A methionine, flanked in its helix by a second methionine and a leucine, marks the binding site on this poly(3-hydroxybutyrate) depolymerase from Gammaproteobacteria. The binder is a 114-residue nanobody, numbered sequentially along its chain. All structures and outcomes described here are computed predictions, plausible but untested by experiment.

Target sequence: MSRIQIHRAHAMDHEHALRVADELAREMTAHYDFEWHWEGERLKLRRTGLKGEVAVNPQDIGVDLELGMMLRPFKGRIEQEVVRQLEAILKRHS

Starting nanobody: QVQLVESGGGLVQAGGSLRLSCAASGSVTSSDPMGWYRQAPGKQRELVAAIIFKGRTYYADSVKGRFTLSRDNAKNTVYLQMNSLKPEDTAVYYCNVEADGDYWGQGTQVTVSS

Modelled complex:
Amino acid sequence: MSRIQIHRAHAMDHEHALRVADELAREMTAHYDFEWHWEGERLKLRRTGLKGEVAVNPQDIGVDLELGMMLRPFKGRIEQEVVRQLEAILKRHS
Amino acid sequence: QVQLVESGGGLVQAGGSLRLSCAASGSVTSSDPMGWYRQAPGKQRELVAAIIFKGRTYYADSVKGRFTLSRDNAKNTVYLQMNSLKPEDTAVYYCNVEADGDYWGQGTQVTVSS
Repeated sequence: MSRIQIHRAHAMDHEHALRVADELAREMTAHYDFEWHWEGERLKLRRTGLKGEVAVNPQDIGVDLELGMMLRPFKGRIEQEVVRQLEAILKRHS
Repeated sequence: QVQLVESGGGLVQAGGSLRLSCAASGSVTSSDPMGWYRQAPGKQRELVAAIIFKGRTYYADSVKGRFTLSRDNAKNTVYLQMNSLKPEDTAVYYCNVEADGDYWGQGTQVTVSS
């Protein structure tokens, strides 16, 4: 499977959680040159070889990435970086 | 909507070097993943080397330290420098680009004699 799924709980109100998701997208862009845009309350990533979504839910933030064939060897590094960034951001907002 | 032109294959003695090139044209950008696969007779096609966005590279363990992938972004061309070639590197090498679709070259034969 070439899919990364990450969930982290939060106790923030919705507006605050949206700011956290936006901050994550900006950090990920700096590392992986992704382009993010909002579709409603979901952040969508568009890049050849990679699709992603950040979902802001009442009780958690979810990150779902689908990797193309040439990105498969990078799965572990990408997952590790996303977890690291999300946890750091959540700590700053707690 | 992407055209690939491969070159650089051939016959070489073990320990020798070859340089493969793959020029992409059409709907392709310098951020689109590009790389080389190879397929030996009776074996599955395997990813040898890839370059993706931000210039990040991957090499199969069997070629690390011997092969170098580079990209000329102005020409949308990737080069695979193959040093210290071994008989087990004998295969048809295929260029691949992941753009608005998945595009493959026709393949170029690399033969390494002992």

Initially, the nanobody's CDR1, CDR3 and framework gather around the target's Met70, while CDR2 lies against the target's Tyr32, Leu71, Pro73 and Phe74. Each step mutates the best design so far and is compared with it.

## Step 1: Tyr58His and Asp102Asn

It is through Tyr58His and Asp102Asn that the binder is modified, and its predicted affinity rises. In CDR2, His58 keeps the tyrosine's packing against the target's Pro73 and Phe74 and adds a hydrogen bond to its Arg77, which the binder's Thr57 backbone now also reaches. In CDR3, Asp102 has no stable partner, whereas neutral Asn102 grazes the target's Met69 and Met70. Neither mutation can be credited alone, and both are carried forward.

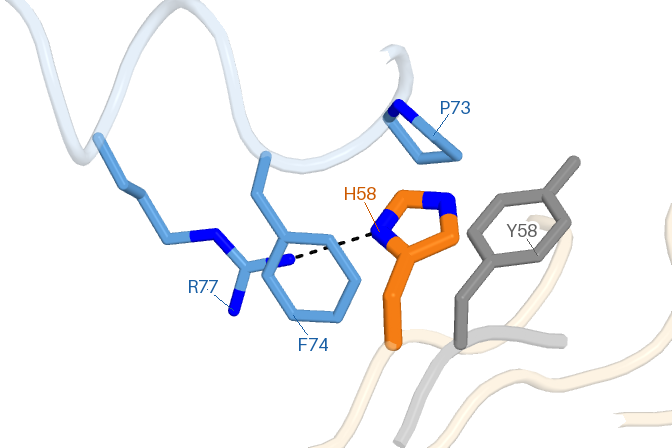
Tyr58His beside Pro73, Phe74 and Arg77, with the old side chain in gray, the new one in orange and target residues in blue. Throughout, dashed lines are the polar contacts of just the one model drawn; the text follows the consensus of the predictions, so the two can differ.

## Step 2: Pro33Glu

With Pro33Glu, affinity will probably fall sharply. Pro33, in CDR1, rests against the target's Thr48, Met70 and Leu71, and the variant has no reliably predicted binding position. A charge is likely unwelcome in this largely nonpolar patch, and the loop may also miss proline's rigidity. Pro33 stays.

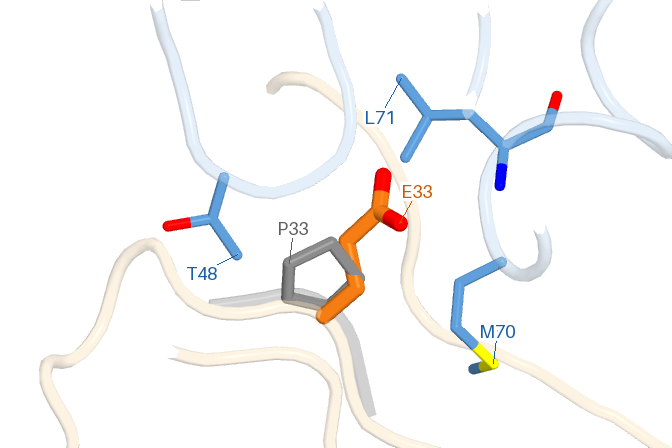
Pro33Glu laid onto the earlier design's pose, near target Thr48, Met70 and Leu71.

## Step 3: Ser31Thr

The model suggests that Ser31Thr leaves affinity about where it was. Both hydroxyl-bearing side chains hydrogen-bond from CDR1 to the target's Arg47, although the binder's Asp32 and Pro33 no longer pack against the target's Thr48. The added methyl group brings no evident benefit and is not kept.

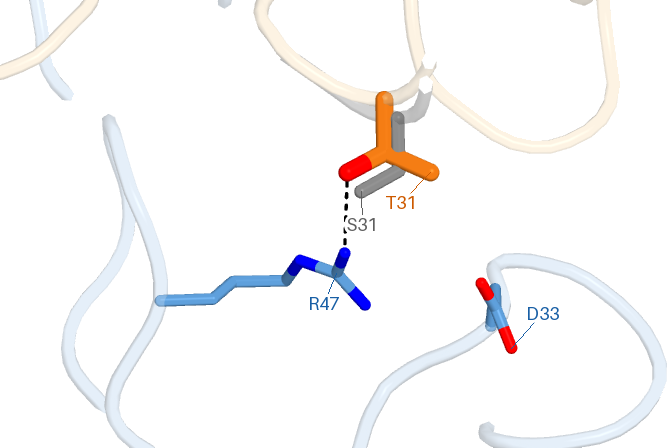
Ser31Thr with target Asp33 and Arg47.

## Step 4: His58Asn

His58Asn appears to be a loss for predicted binding. Asparagine retains the contacts with the target's Pro73, Phe74 and Arg77, so these do not explain the decline. A ring may cover that surface better, and the binder's Phe53 also loses touch with the target's Phe34. His58 remains.

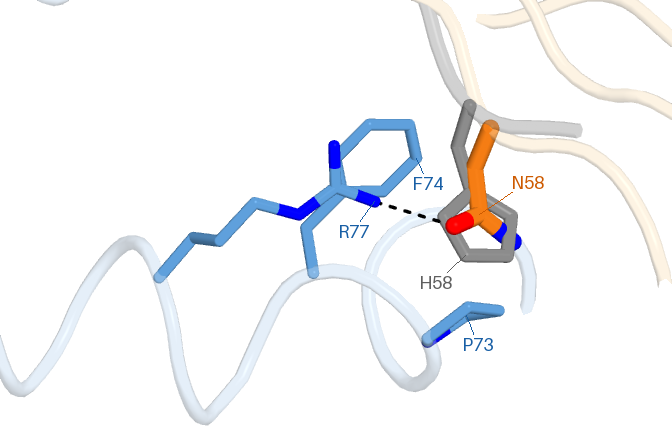
His58Asn with target Pro73, Phe74 and Arg77.

## Step 5: Ser31Tyr and Thr57Asp

Introduce Ser31Tyr and Thr57Asp, and the result is a steep decline in computed binding. The original residues hydrogen-bond to the target's Arg47 and Arg77, respectively, and the variant cannot be placed with confidence. Added bulk in CDR1 or added charge in CDR2 could be responsible. Both mutations are discarded.

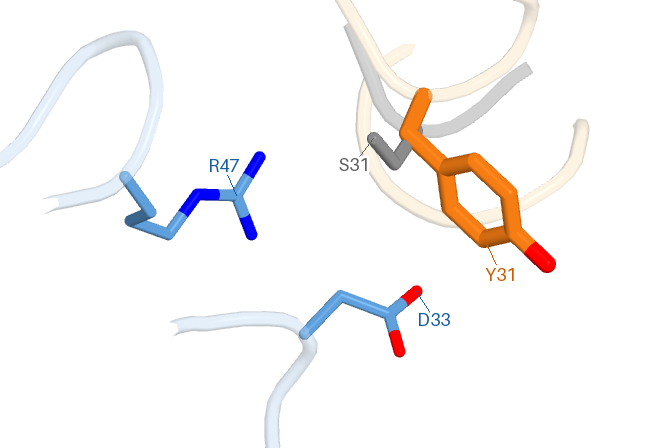
Ser31Tyr with target Asp33 and Arg47.

## Step 6: Arg56Tyr and Asn96His

Arg56Tyr and Asn96His modify the binder next, and its predicted affinity holds steady. In CDR2, Arg56 touches the target's Tyr32 and hydrogen-bonds to its His31 backbone. Tyrosine gives up that bond and spreads over Tyr32, Phe74 and Arg77. In CDR3, His96 sits more firmly on the target's Met70 than asparagine does. The binder's Thr57 and His58 lose their bonds to Arg77, however, so gains and losses may cancel. Neither mutation is kept.

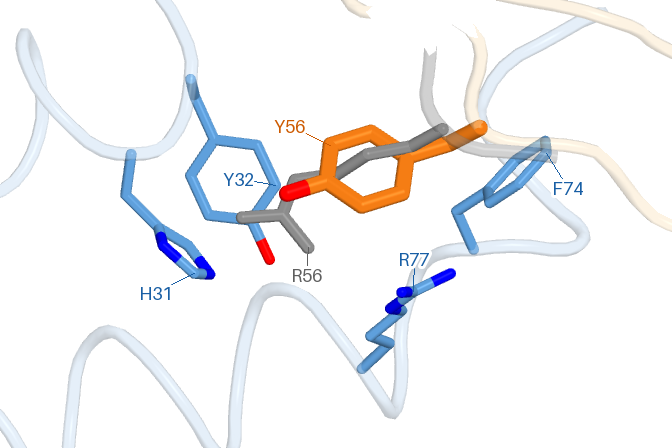
Arg56Tyr with target His31, Tyr32, Phe74 and Arg77.

## Step 7: Arg56Ser

In the event of Arg56Ser, affinity will probably stay put. The short serine only brushes the target's Phe74 and Arg77, and the binder's Lys54 leaves the target's Tyr32 and Asp33. Arginine's bond to the His31 backbone thus seems dispensable, but serine offers no advantage and is not adopted.

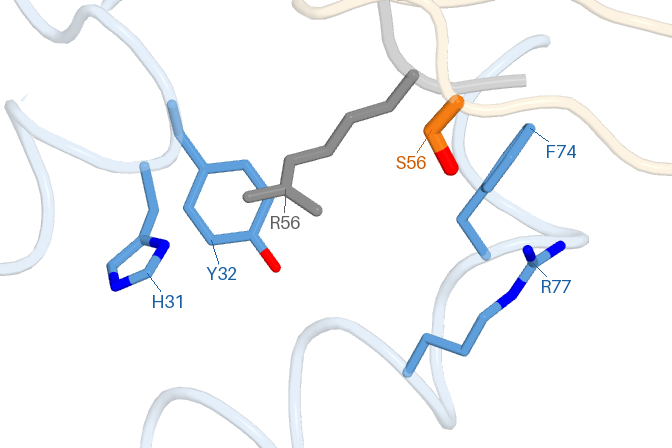
Arg56Ser with target His31, Tyr32, Phe74 and Arg77.

## Step 8: Asp32Thr

The model suggests that Asp32Thr leaves affinity essentially unchanged. Asp32, in CDR1, packs against and hydrogen-bonds to the target's Thr48, which threonine scarcely reaches. A new bond from the binder's Glu98 to the target's Met69 backbone may compensate. Asp32 is retained.

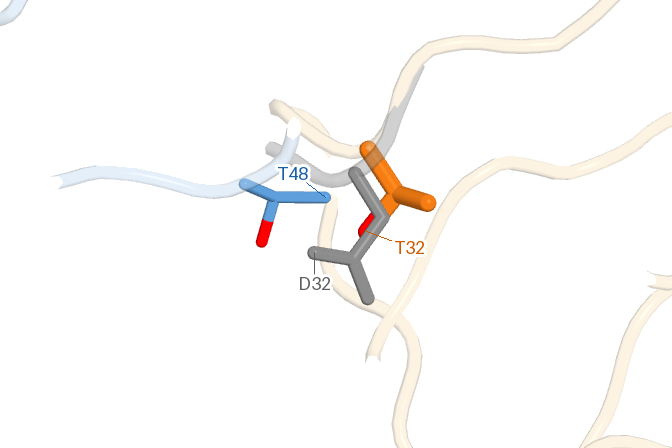
Asp32Thr with target Thr48.

## Step 9: Glu98His

On the computed evidence, Glu98His is a loss for binding. Glu98, in CDR3, lies along the target's Thr48, Gly49 and Met70 and hydrogen-bonds to the Met70 backbone. Histidine keeps only Thr48, and the binder's framework Tyr37 slips off the target's Met69 and Met70. The rigid ring seems a poor fit beside the methionines and is dropped.

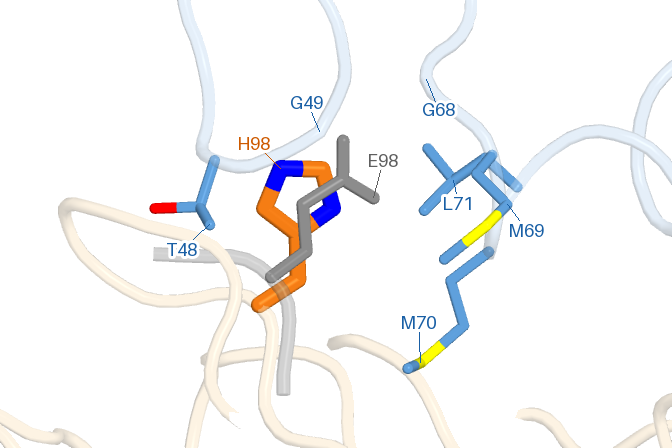
Glu98His with target Thr48, Gly49, Met69 and Met70.

## Step 10: Thr57Trp

Introduce Thr57Trp, and what follows is a large drop in predicted binding. No dependable complex emerges. Thr57 bonds to the target's Arg77 through its backbone, so the contacts give no direct explanation, though a bulky indole might disturb how CDR2 lies. Threonine stays.

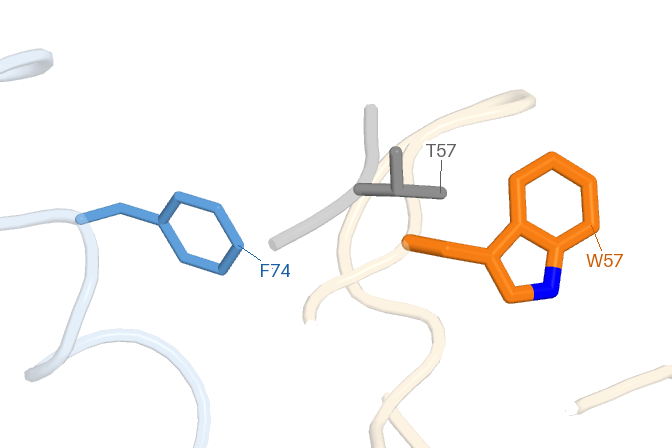
Thr57Trp with target Phe74.

## Step 11: Gly35Arg

It is through Gly35Arg that the binder changes, and its expected affinity falls steeply. Gly35, at the end of CDR1, lies just within reach of the target's Met70, and the arginine variant finds no convincing position on the target. A long, charged side chain probably fills space that the methionine needs. Glycine is kept.

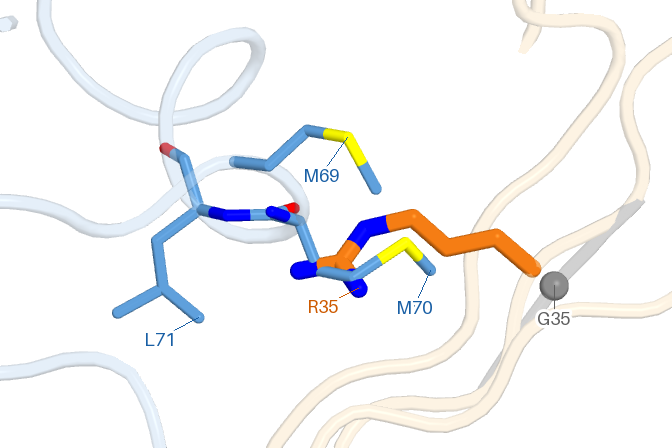
Gly35Arg laid onto the earlier design's pose, near target Met69, Met70 and Leu71.

## Step 12: Arg56Pro and Asn102Gly

With Arg56Pro and Asn102Gly, affinity will probably be much the same. Proline touches the target's Tyr32 and Phe74 without the bond to His31, and Gly102 gives up asparagine's glancing contact with Met69 and Met70. Neither lost interaction looks essential, though the paired effects cannot be separated. The pair is set aside.

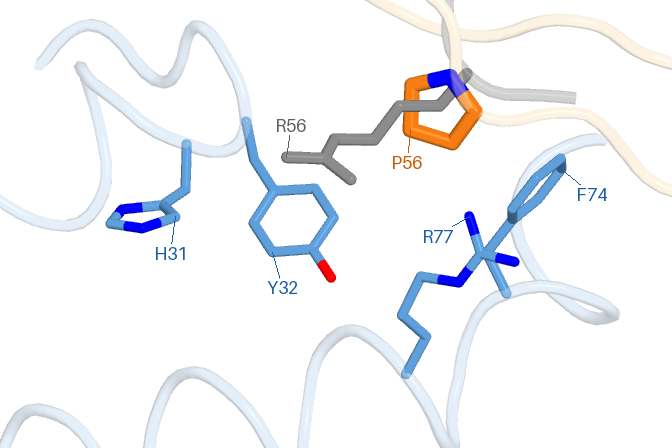
Arg56Pro with target His31, Tyr32, Phe74 and Arg77.

## Step 13: His58Arg

The model suggests that His58Arg leaves affinity far lower than before. Histidine sits on the target's Pro73 and Phe74 and bonds to its Arg77, whereas the variant's placement is uncertain. Repulsion between the two arginines is a plausible cause, together with loss of the compact ring. His58 stays.

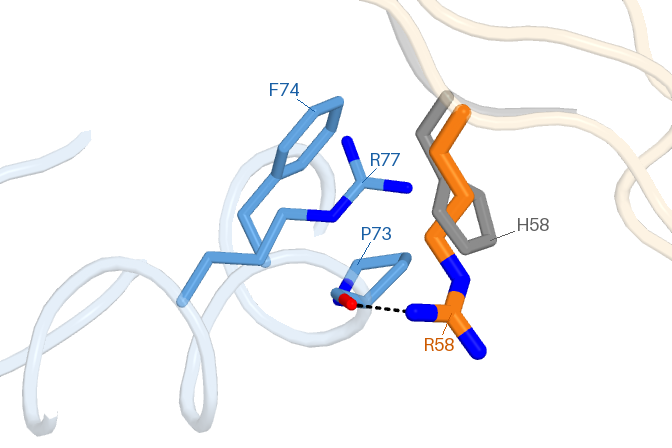
His58Arg with target Pro73, Phe74 and Arg77.

## Step 14: Glu98Leu

Glu98Leu emerges as a gain for predicted binding. Leucine loses glutamate's bond to the target's Met70 backbone but still packs against Thr48 and Met70, probably suiting this surface better because no charge must shed its water. Nearby, the binder's Asp32 exchanges the target's Thr48 for a salt bridge with its Arg47. The binder's Ala99 backbone bonds to Thr48, and its Ala50 meets Met70. Leu98 joins the best design so far.

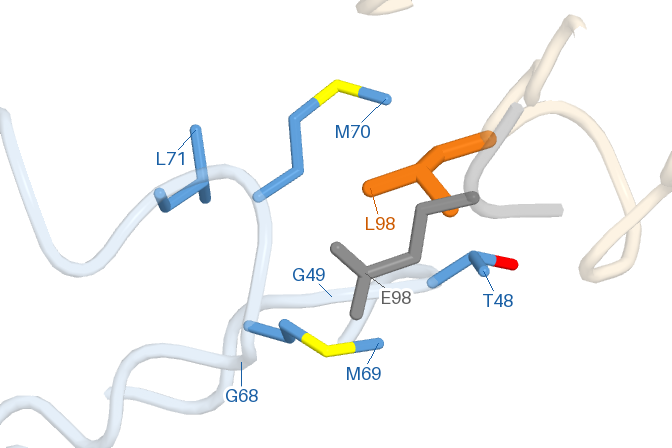
Glu98Leu with target Thr48, Gly49, Met69 and Met70.

## Step 15: Arg56Trp

Introduce Arg56Trp, and the result is an improvement in modelled binding. Tryptophan leaves the target's His31 and Tyr32, keeps Phe74, and extends along the helix bearing Arg77, Ile78 and Glu81. Tyrosine, serine and proline do not reach Ile78 or Glu81, so the indole's broad coverage may be the difference, although those variants lack Leu98. Trp56 is carried forward.

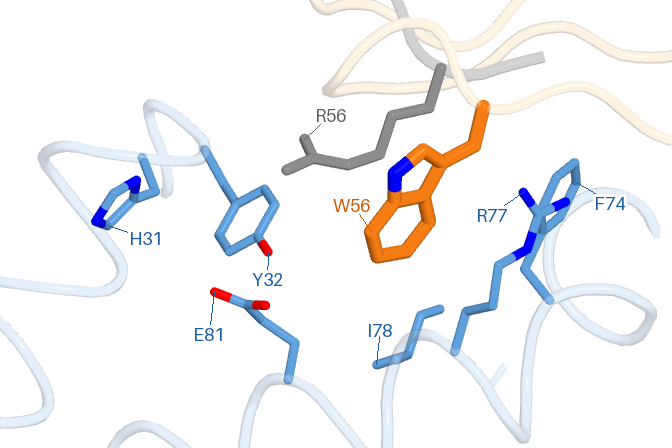
Arg56Trp with target His31, Tyr32, Phe74, Arg77, Ile78 and Glu81.

## Step 16: Leu98Arg

The binder is modified through Leu98Arg, and its predicted affinity falls. Arginine still touches the target's Met70, but loses leucine's packing on Thr48 and backbone bond to Arg47. The binder's Tyr37 also loses a hydrogen bond to the Met70 backbone. Taken with glutamate and histidine, this suggests that the position prefers an aliphatic side chain. Leu98 remains.

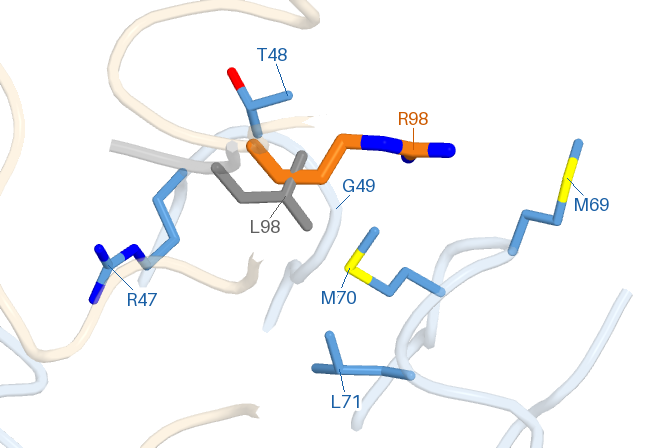
Leu98Arg with target Arg47, Thr48, Met69 and Met70.

## Step 17: Gly35Asn

In the event of Gly35Asn, affinity will probably decrease greatly. Unlike glycine, asparagine makes no lasting contact with the target's Met70. The binder's Ala50 loses that methionine and its Trp104 picks it up, while its Tyr37 trades Met69 and the backbone bond for packing on Met70. As with arginine, a side chain here seems to crowd the methionine's space. Gly35 is retained.

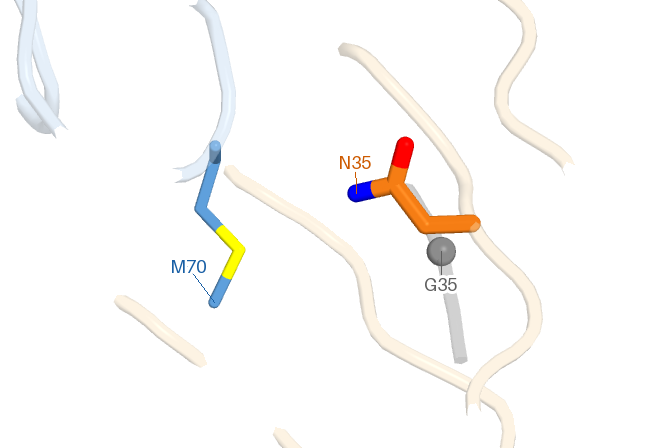
Gly35Asn with target Met70.

## What the target favors

The best design overall comes from step 15 and carries Arg56Trp, Tyr58His, Glu98Leu and Asp102Asn. Its interface is confidently modelled, and it is predicted to bind far better than the starting nanobody.

Final nanobody: QVQLVESGGGLVQAGGSLRLSCAASGSVTSSDPMGWYRQAPGKQRELVAAIIFKGWTHYADSVKGRFTLSRDNAKNTVYLQMNSLKPEDTAVYYCNVLADGNYWGQGTQVTVSS

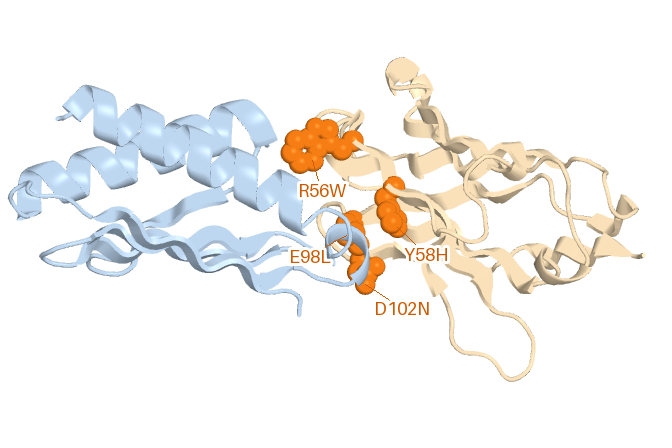
The final complex, with the target in pale blue, the binder in pale orange and side chains that differ from the start as orange spheres.

The predictions favor a roomy, uncharged seat for the target's Met69, Met70 and Leu71. The binder forms it from Pro33, Tyr37, Ala50, Asn96 and an aliphatic Leu98, with Gly35 apparently leaving the necessary space.

Against the target's Pro73, Phe74 and the helix from Arg77 to Glu81, the predictions favor rings in CDR2: a broad tryptophan at 56 and a compact histidine at 58, with threonine between them. The binder's Ile52 and Phe53 complete this nonpolar face, although neither is varied here. At the edge, the target's Arg47 and Thr48 take polar partners, namely the binder's Asp32 and CDR3 backbone, and threonine is tolerated at binder position 31 or 32.

The changes to avoid, on these predictions, are glutamate at binder position 33, a side chain at 35, great bulk at 57, arginine or asparagine at 58, and charged or polar residues at 98.